Side-chain substitutions in a nanobody against a bacterial alpha/beta hydrolase

Target, an alpha/beta hydrolase from Pseudomonadota: MHFYKLLILVLAVAVSSARAELPDYQAFTAQGTHLLLWVSSERGRAEPEVQAAQKLATQGVEVWSLDPLYAYFLPQLSRSMDAISQQDMADWLRSALASGKRVSVLAVSRAAVPVLRAAALLEPAQRRQIGVVLMYPNLYTVAEPLAAPDYLDLGPLKGLRVRILQPRRSAATPWLPGLVEHLKVYGATVESVVLENVREGYWARETPTEFEIAEGRRMDGLLLREMKALGQK

Starting binder, a nanobody (VHH): EVQLQASGGGLVQPGGSLRLSCAASGITVSSYIMSWYRQAPGKQREVVATILSNGNIVYQDSVEGRFTISRDMAKNTVYLQMNSLKPEDTAVYFCNAKKFLSDGGGYWGQGTQVTVSS

Co-folded model of the target and the binder:
Amino acid sequence: MHFYKLLILVLAVAVSSARAELPDYQAFTAQGTHLLLWVSSERGRAEPEVQAAQKLATQGVEVWSLDPLYAYFLPQLSRSMDAISQQDMADWLRSALASGKRVSVLAVSRAAVPVLRAAALLEPAQRRQIGVVLMYPNLYTVAEPLAAPDYLDLGPLKGLRVRILQPRRSAATPWLPGLVEHLKVYGATVESVVLENVREGYWARETPTEFEIAEGRRMDGLLLREMKALGQK
Amino acid sequence: EVQLQASGGGLVQPGGSLRLSCAASGITVSSYIMSWYRQAPGKQREVVATILSNGNIVYQDSVEGRFTISRDMAKNTVYLQMNSLKPEDTAVYFCNAKKFLSDGGGYWGQGTQVTVSS
Repeated sequence: MHFYKLLILVLAVAVSSARAELPDYQAFTAQGTHLLLWVSSERGRAEPEVQAAQKLATQGVEVWSLDPLYAYFLPQLSRSMDAISQQDMADWLRSALASGKRVSVLAVSRAAVPVLRAAALLEPAQRRQIGVVLMYPNLYTVAEPLAAPDYLDLGPLKGLRVRILQPRRSAATPWLPGLVEHLKVYGATVESVVLENVREGYWARETPTEFEIAEGRRMDGLLLREMKALGQK
Repeated sequence: EVQLQASGGGLVQPGGSLRLSCAASGITVSSYIMSWYRQAPGKQREVVATILSNGNIVYQDSVEGRFTISRDMAKNTVYLQMNSLKPEDTAVYFCNAKKFLSDGGGYWGQGTQVTVSS
């Protein structure tokens, strides 16, 4: 049965007078047992993210790459992420679980909001089947300069395994321990990793450092490592 | 056949108001993501305001507080009320109807010109 592959690949090149050639999400099929849902930030899906998804597929990881603000035709603003339907995102997570593959979700920046709120709508047994990687998650409400941030309310996350990838060169990084504790209050199992020598969105900077360019080209390896770590107790 | 009929553009002085209408047939506006886009000369098309099927609304920063998107279910029509218009709002305005996770970019109306000039 090959309709999965045929449907996804053929539809990825449909020509339309709107947003040429990119679907709401793009699937990169693979034969392995892993499925990664890649939810791009409020800055949109970048070409290095597409390249990393292609590389993951050659290594047996199926990828569903979503640009959520494009999918909803929303302004490219952090607050647009807050408007996304939790039910729609939960339905998408359930469709991923229905694949029978081991499911991981990567959420970048404010995309963490719709992903975590969607996870909270799942049954606890379903949450235990999903691992989440948060790349510099933006879960903050309003931050005063030099003050500890406040966080958005989330639903129950018991059973959810979370790994946070936090760039060293981010204004939010001093607050990483507080963010970890906030997620634990909702019942998530949380670990964090600081990414040295990079800024937020290092794969898509206007003027990247040489180190950031190299790390952007190695995103597939980073994500394989993180998906493996999510599978450990 | 799905049709989106956009209207209500025109020439207006700075500080003035206009109301754009997008009359839909072939779809029910409450079941779709409804957006207004605009395109100024030499610029890329940008989303101005979106109302999701669940009623959530988001505005672009440059228009928040001045523009209001709304739906009239009885007329199957989406509106963009534009107040306190500025020369920077001069553009062709388009409406769009789309479903989440649909293929392609949904349905587009023809543009209506808004010109803000003294």

The site centered on the target's Tyr72, at the end of a helix, and the loop residues Phe73, Leu74 and Pro75. Around this hydrophobic stretch lay the target's charged Asp24, Arg79 and Asp88. The nanobody approached it with all three CDRs and part of its framework. Residues are numbered sequentially along each chain, not by an antibody scheme.

All structures and outcomes here were computed, and none was measured. Each variant was built on the incumbent, the best design up to that point, and compared with it. Substitutions always refer to the binder.

1. With S53R/F100N/S102V, the predicted complex seemed far more loosely bound. In the starting design, CDR3 Phe100 packed against target Ala71, Tyr72 and Asp88, Ser102 made a backbone hydrogen bond to target Asp24, and CDR2 Ser53 had no lasting contact. The variant could not be placed reliably, leaving the cause unknown. The starting design remained the incumbent.

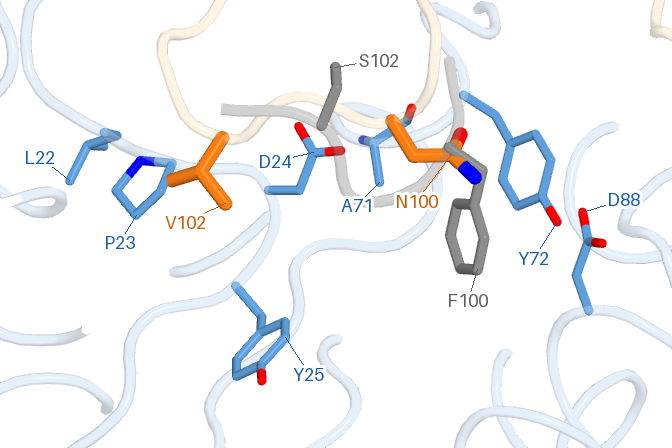
F100N/S102V laid onto the earlier pose near target Asp24, Tyr25 and Tyr72, with old side chains gray, new ones orange and target residues blue. The close-ups each come from a single predicted structure, whose polar contacts are dashed; the description keeps to bonds found in a majority of the models.

2. Predicted binding with S53R/N96G/F100N improved. Arg53 formed a salt bridge with target Asp88, plausibly offsetting lost packing: in CDR3, Gly96 only grazed target Phe73, and Asn100 only grazed Tyr72 and Asp88. The pose shifted, bringing framework Val47 onto Phe73. Since S53R and F100N also appeared in variant 1, their value apparently depended on the accompanying substitution. This variant became the incumbent.

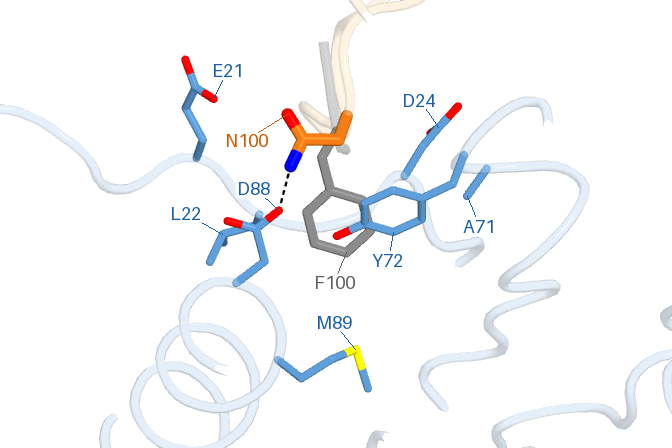
F100N beside target Ala71, Tyr72 and Asp88.

3. The L52I/N54D/S102A mutant was expected to bind about as avidly as the incumbent. CDR2 Ile52 packed on target Ala83 as leucine had, position 54 stayed out of contact, and Ala102 gave up only a faint touch on target Asp24. Little changed at the interface, and the incumbent stood.

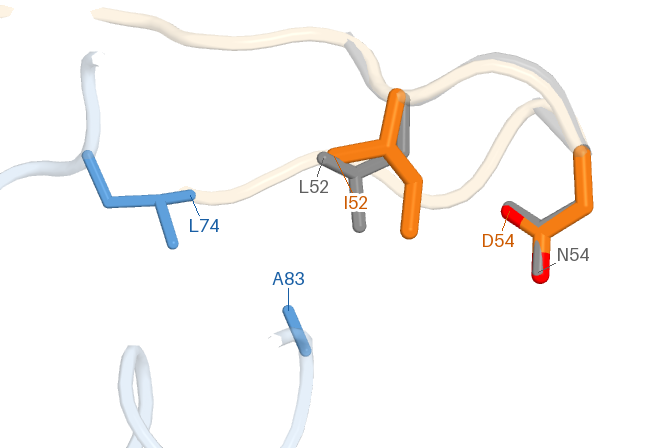
L52I/N54D near target Leu74 and Ala83, with the old binder laid onto the new pose.

4. Assuming the binder acquired Y59E/G106L, the complex was predicted to be less stable. CDR2 position 59 kept its backbone hydrogen bond to target Arg79, but the new glutamate gained no salt bridge. CDR3 Leu106 packed on target Phe73, which glycine had scarcely reached, and the pose moved. These contacts did not explain the decline. Neither substitution was kept.

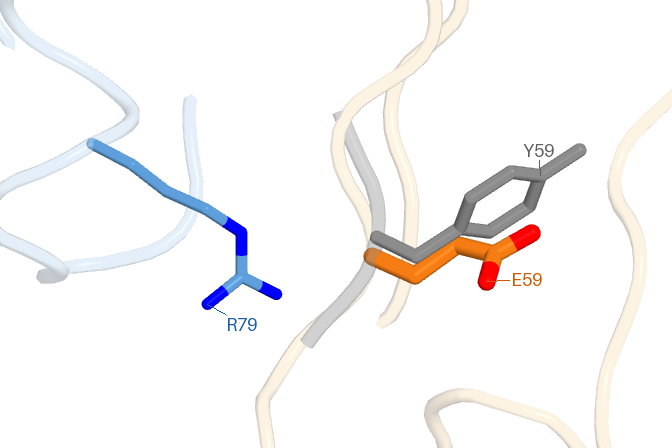
Y59E beside target Arg79.

5. The model suggested that I33L/L101A left affinity much lower. CDR1 Leu33 preserved the packing on target Tyr72. In a shifted pose, CDR3 Ala101 packed on target Pro23, Ala71 and Tyr72 and bonded backbone to backbone with Asp24, whereas leucine had only brushed Leu22 and Asp24. The added contacts left the loss unexplained, and the incumbent stayed.

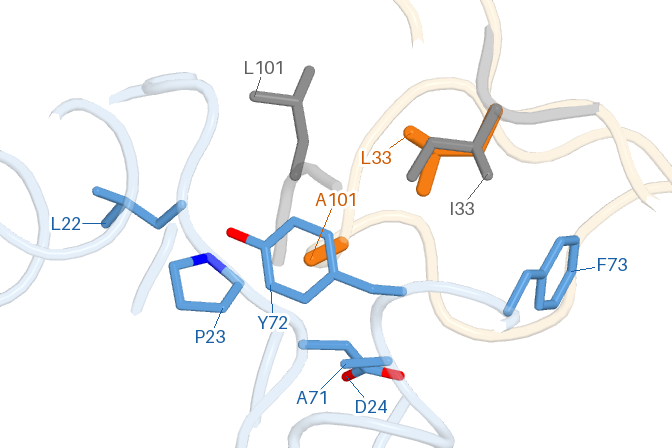
I33L/L101A near target Pro23, Asp24, Ala71 and Tyr72, with the old binder laid onto the new pose.

6. With T28I/S102V, the modelled complex seemed more tightly bound. CDR1 position 28 made no lasting contact either way. Val102 exchanged serine's faint touch on target Asp24 for packing against Tyr25 and Trp92, aromatic surfaces well suited to a nonpolar side chain. Arg53 also gained a hydrogen bond to target Tyr72, while framework Tyr37 left Phe73. Valine was the likelier contributor, although it was not tested alone and had not sufficed in variant 1. Both substitutions were carried forward.

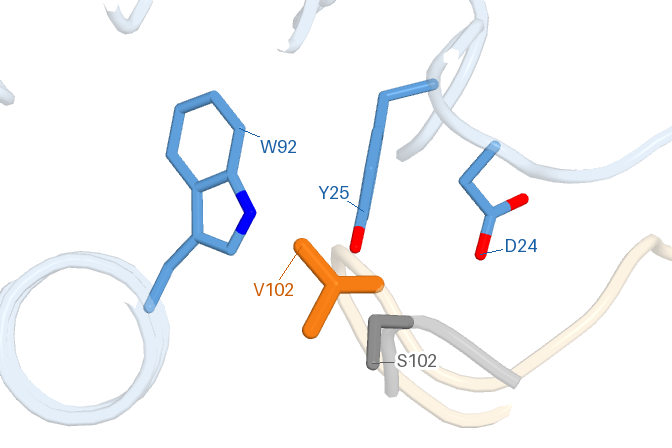
S102V with target Asp24, Tyr25 and Trp92, the old binder laid onto the new pose.

7. Predicted binding with R53L/G96K worsened sharply, and no dependable pose emerged. Leucine could supply neither arginine's salt bridge to target Asp88 nor its hydrogen bond to Tyr72. Lysine added bulk and charge where glycine had lain beside target Phe73. Either might have been responsible, and both were discarded.

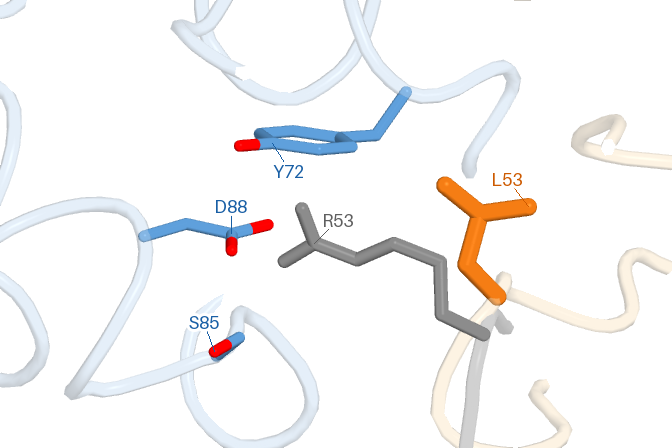
R53L near target Tyr72, Ser85 and Asp88.

8. The S35P/G106K mutant was expected to bind more avidly than the incumbent. CDR1 Pro35 turned a marginal contact with target Phe73 into packing. Lys106 also packed on Phe73, formed a salt bridge with target Asp24 and hydrogen-bonded to the Tyr70 backbone. Lysine's hydrocarbon stem and charged tip seemed well matched to this mixed surface. As the pose adjusted, binder Lys98, Asp103 and Gly104 lost their bonds to Asp24, and Val102 reached target Leu66. The pair entered the incumbent together.

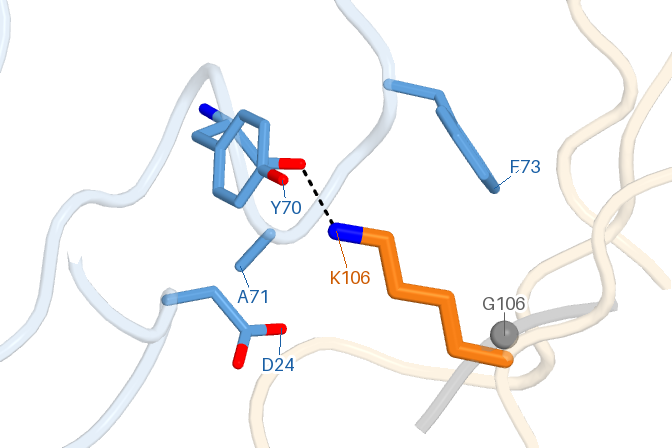
G106K among target Asp24, Tyr70 and Phe73, with the old binder laid onto the new pose.

9. Assuming the binder acquired R53K/L101P/K106V, the complex was predicted to be less stable. Lys53 retained the charge but neither of arginine's bonds. Leu101 had by now been packing on target Leu66, Pro68, Tyr72, Asp88 and Met89, with a backbone hydrogen bond to Asp88; proline, which lacks an amide hydrogen, packed only on Ala71 and Tyr72. Val106 kept target Phe73 but lost the polar contacts. Any of these losses could have mattered, and the incumbent stood.

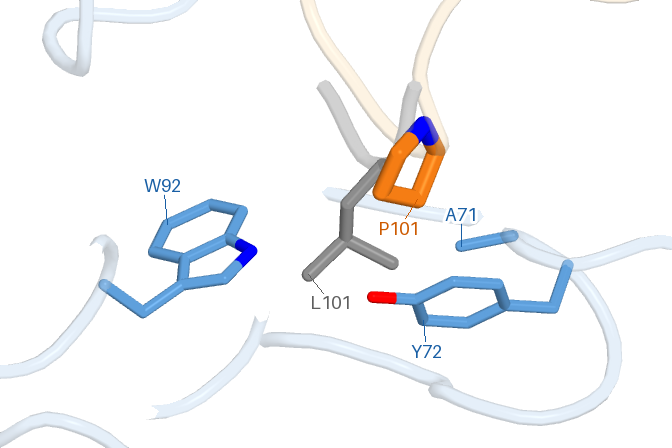
L101P near target Ala71, Tyr72 and Trp92, with the old binder laid onto the new pose.

10. The model suggested that P35K/G96I/Y107D left affinity far lower, with no reliable placement of the binder. All three positions had bordered target Phe73, Pro35 closely and the other two faintly. Added charge or bulk around that ring may have been hard to accommodate. None was retained.

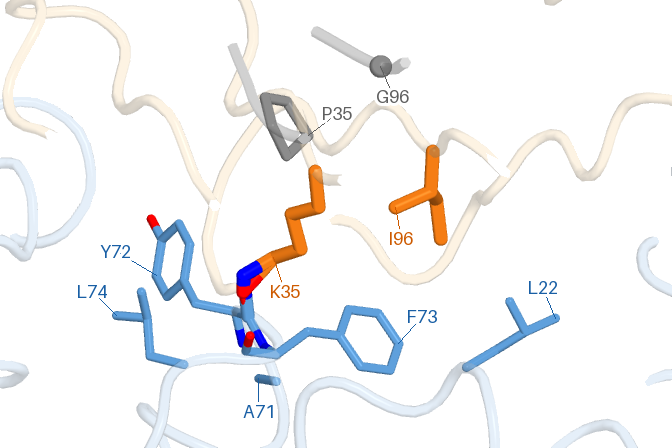
P35K/G96I near target Tyr72, Phe73 and Leu74.

11. With N100F/V102S/K106G, the predicted complex seemed much more loosely bound. All three restored starting residues. In an altered pose, Phe100 packed broadly on target Glu21, Leu22, Pro23, Tyr72 and Asp88, but Ser102 gave up valine's hydrophobic packing and Gly106 had no lasting contact. The phenylalanine apparently could not compensate, even with Lys98 regaining target Asp24. The incumbent was kept.

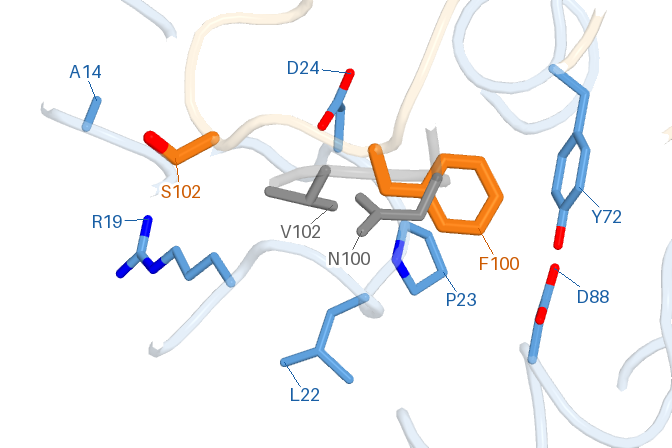
N100F/V102S near target Leu22, Pro23, Asp24 and Tyr72, with the old binder laid onto the new pose.

12. Predicted binding with V58T/K106F worsened greatly, and the pose became uncertain. Threonine introduced a hydroxyl where CDR2 Val58 had packed on target Leu74, Pro75 and Ser80. Phenylalanine could not reproduce Lys106's bonds to target Asp24 and Tyr70. Both were plausible liabilities, and neither was adopted.

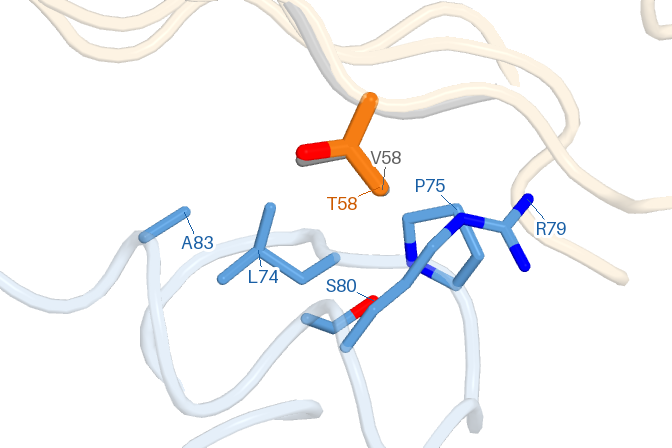
V58T laid onto the earlier pose beside target Leu74, Pro75 and Ser80.

13. The V58H/Y59R mutant was expected to bind far less avidly than the incumbent. His58 kept target Leu74 and reached Ala83, but lost Pro75 and Ser80. Arg59 preserved the backbone bond to target Arg79, while framework Glu64 lost its salt bridge to that residue. Poorer fit at 58 or a competing positive charge at 59 could have accounted for this. The incumbent remained.

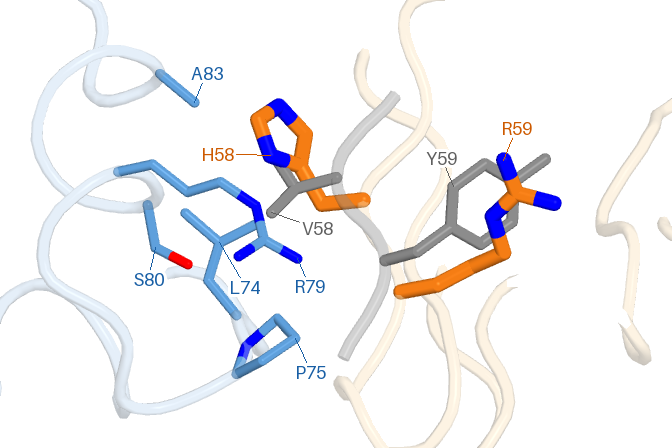
V58H/Y59R near target Leu74, Pro75, Arg79 and Ala83.

14. Assuming the binder acquired R53S/N100T, the complex was predicted to be less stable. Ser53 lost both bonds to target Tyr72 and Asp88, whereas Thr100 skimmed those residues much as asparagine had. The pose shifted, and the missing arginine seemed the likelier cause. The variant was set aside.

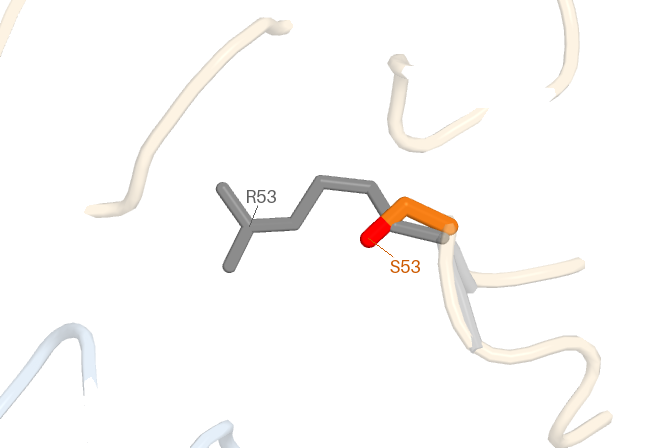
R53S with the old binder laid onto the new pose and no target residue close enough to be drawn.

15. The model suggested that R53S/V102P left affinity much lower. Besides the loss of arginine's bonds, Pro102 retained only target Trp92 from valine's patch, and neighboring Leu101 came away from target Leu66 and Pro68. The steeper decline than in variant 14 hinted that proline disturbed CDR3 packing. The incumbent was unchanged.

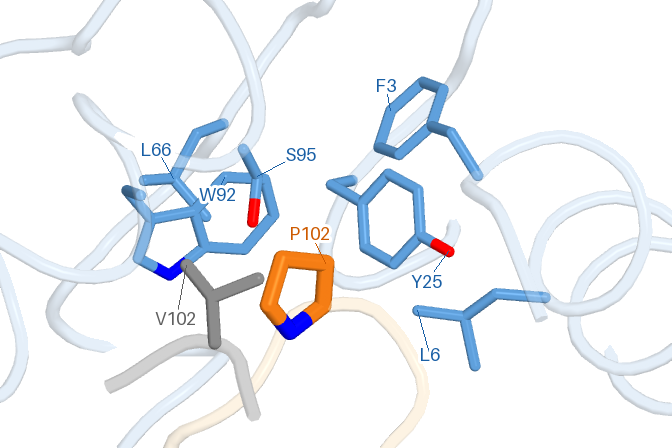
V102P near target Tyr25, Leu66 and Trp92.

16. With K98G/K106N, the modelled complex seemed more loosely bound. CDR3 Gly98 gave up most of lysine's contact with target Phe73. Asn106 still packed on that ring but bonded to neither Asp24 nor Tyr70, consistent with a need for length and charge. In the shifted pose, Arg53 also lost its bond to target Tyr72. Neither substitution was kept.

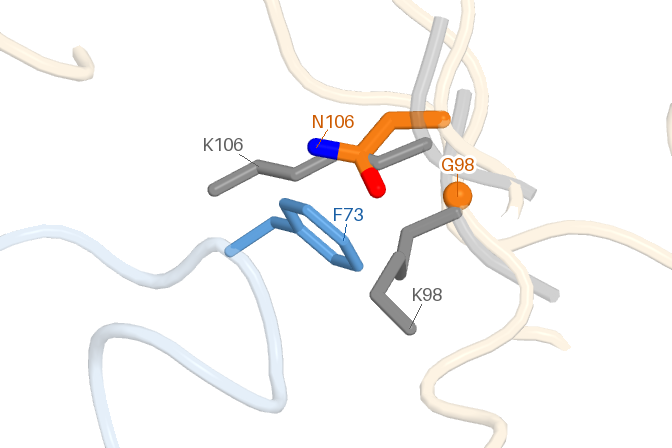
K98G/K106N beside target Phe73, with the old binder laid onto the new pose.

17. Predicted binding with R53S/G96N worsened markedly. Ser53 again had no lasting contact. Asn96 packed on target Phe73, but the pose moved and Leu101 lost its packing on target Pro68 and Asp88 while gaining Trp92. Set against variant 14, this suggested that filling the space at 96 carried a further cost. The incumbent stood.

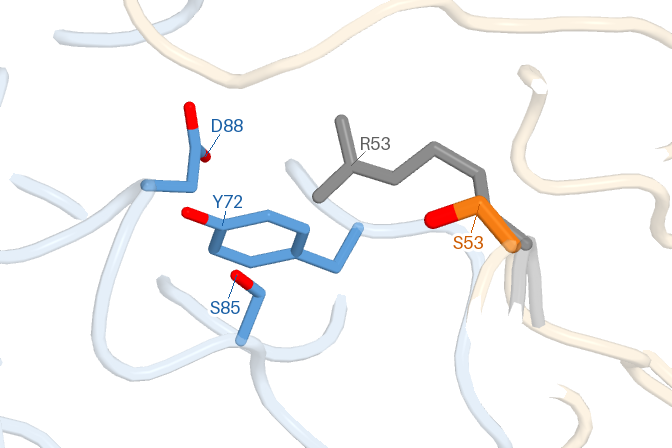
R53S near target Tyr72, Ser85 and Asp88.

The best design overall was variant 8, carrying T28I/S35P/S53R/N96G/F100N/S102V/G106K. It was predicted to bind far better than the starting nanobody, with a confidently modelled interface.

Final binder: EVQLQASGGGLVQPGGSLRLSCAASGIIVSSYIMPWYRQAPGKQREVVATILRNGNIVYQDSVEGRFTISRDMAKNTVYLQMNSLKPEDTAVYFCGAKKNLVDGGKYWGQGTQVTVSS

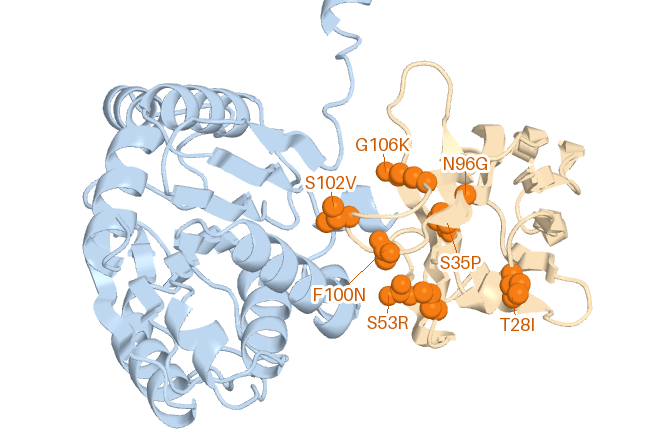
The final complex, with the target pale blue, the binder pale orange and side chains that differ from the start shown as orange spheres.

The predictions favored a binder that enclosed the target's aromatic stretch with nonpolar surface: Ile33 and Leu52 on Tyr72; Pro35, Val47, Trp108 and the stem of Lys98 on Phe73; and compact Val58 on Leu74 and Pro75. Binder Thr50 added a hydrogen bond to the Phe73 backbone. In CDR3, aliphatic Leu101 and Val102 covered the target patch formed by Tyr25, Leu66, Pro68, Met89 and Trp92.

Around this core, the predictions favored complementary charges: binder Arg53 for target Asp88, Lys106 for Asp24, and Asp61 and Glu64 for Arg79. They disfavored variants that replaced Arg53 or Lys106, enlarged Gly96, put polar residues at 58 or charged ones at 59, or placed proline at 101 or 102. Because substitutions always came in groups, these preferences remained inferences, and extra contacts alone did not ensure better predicted binding.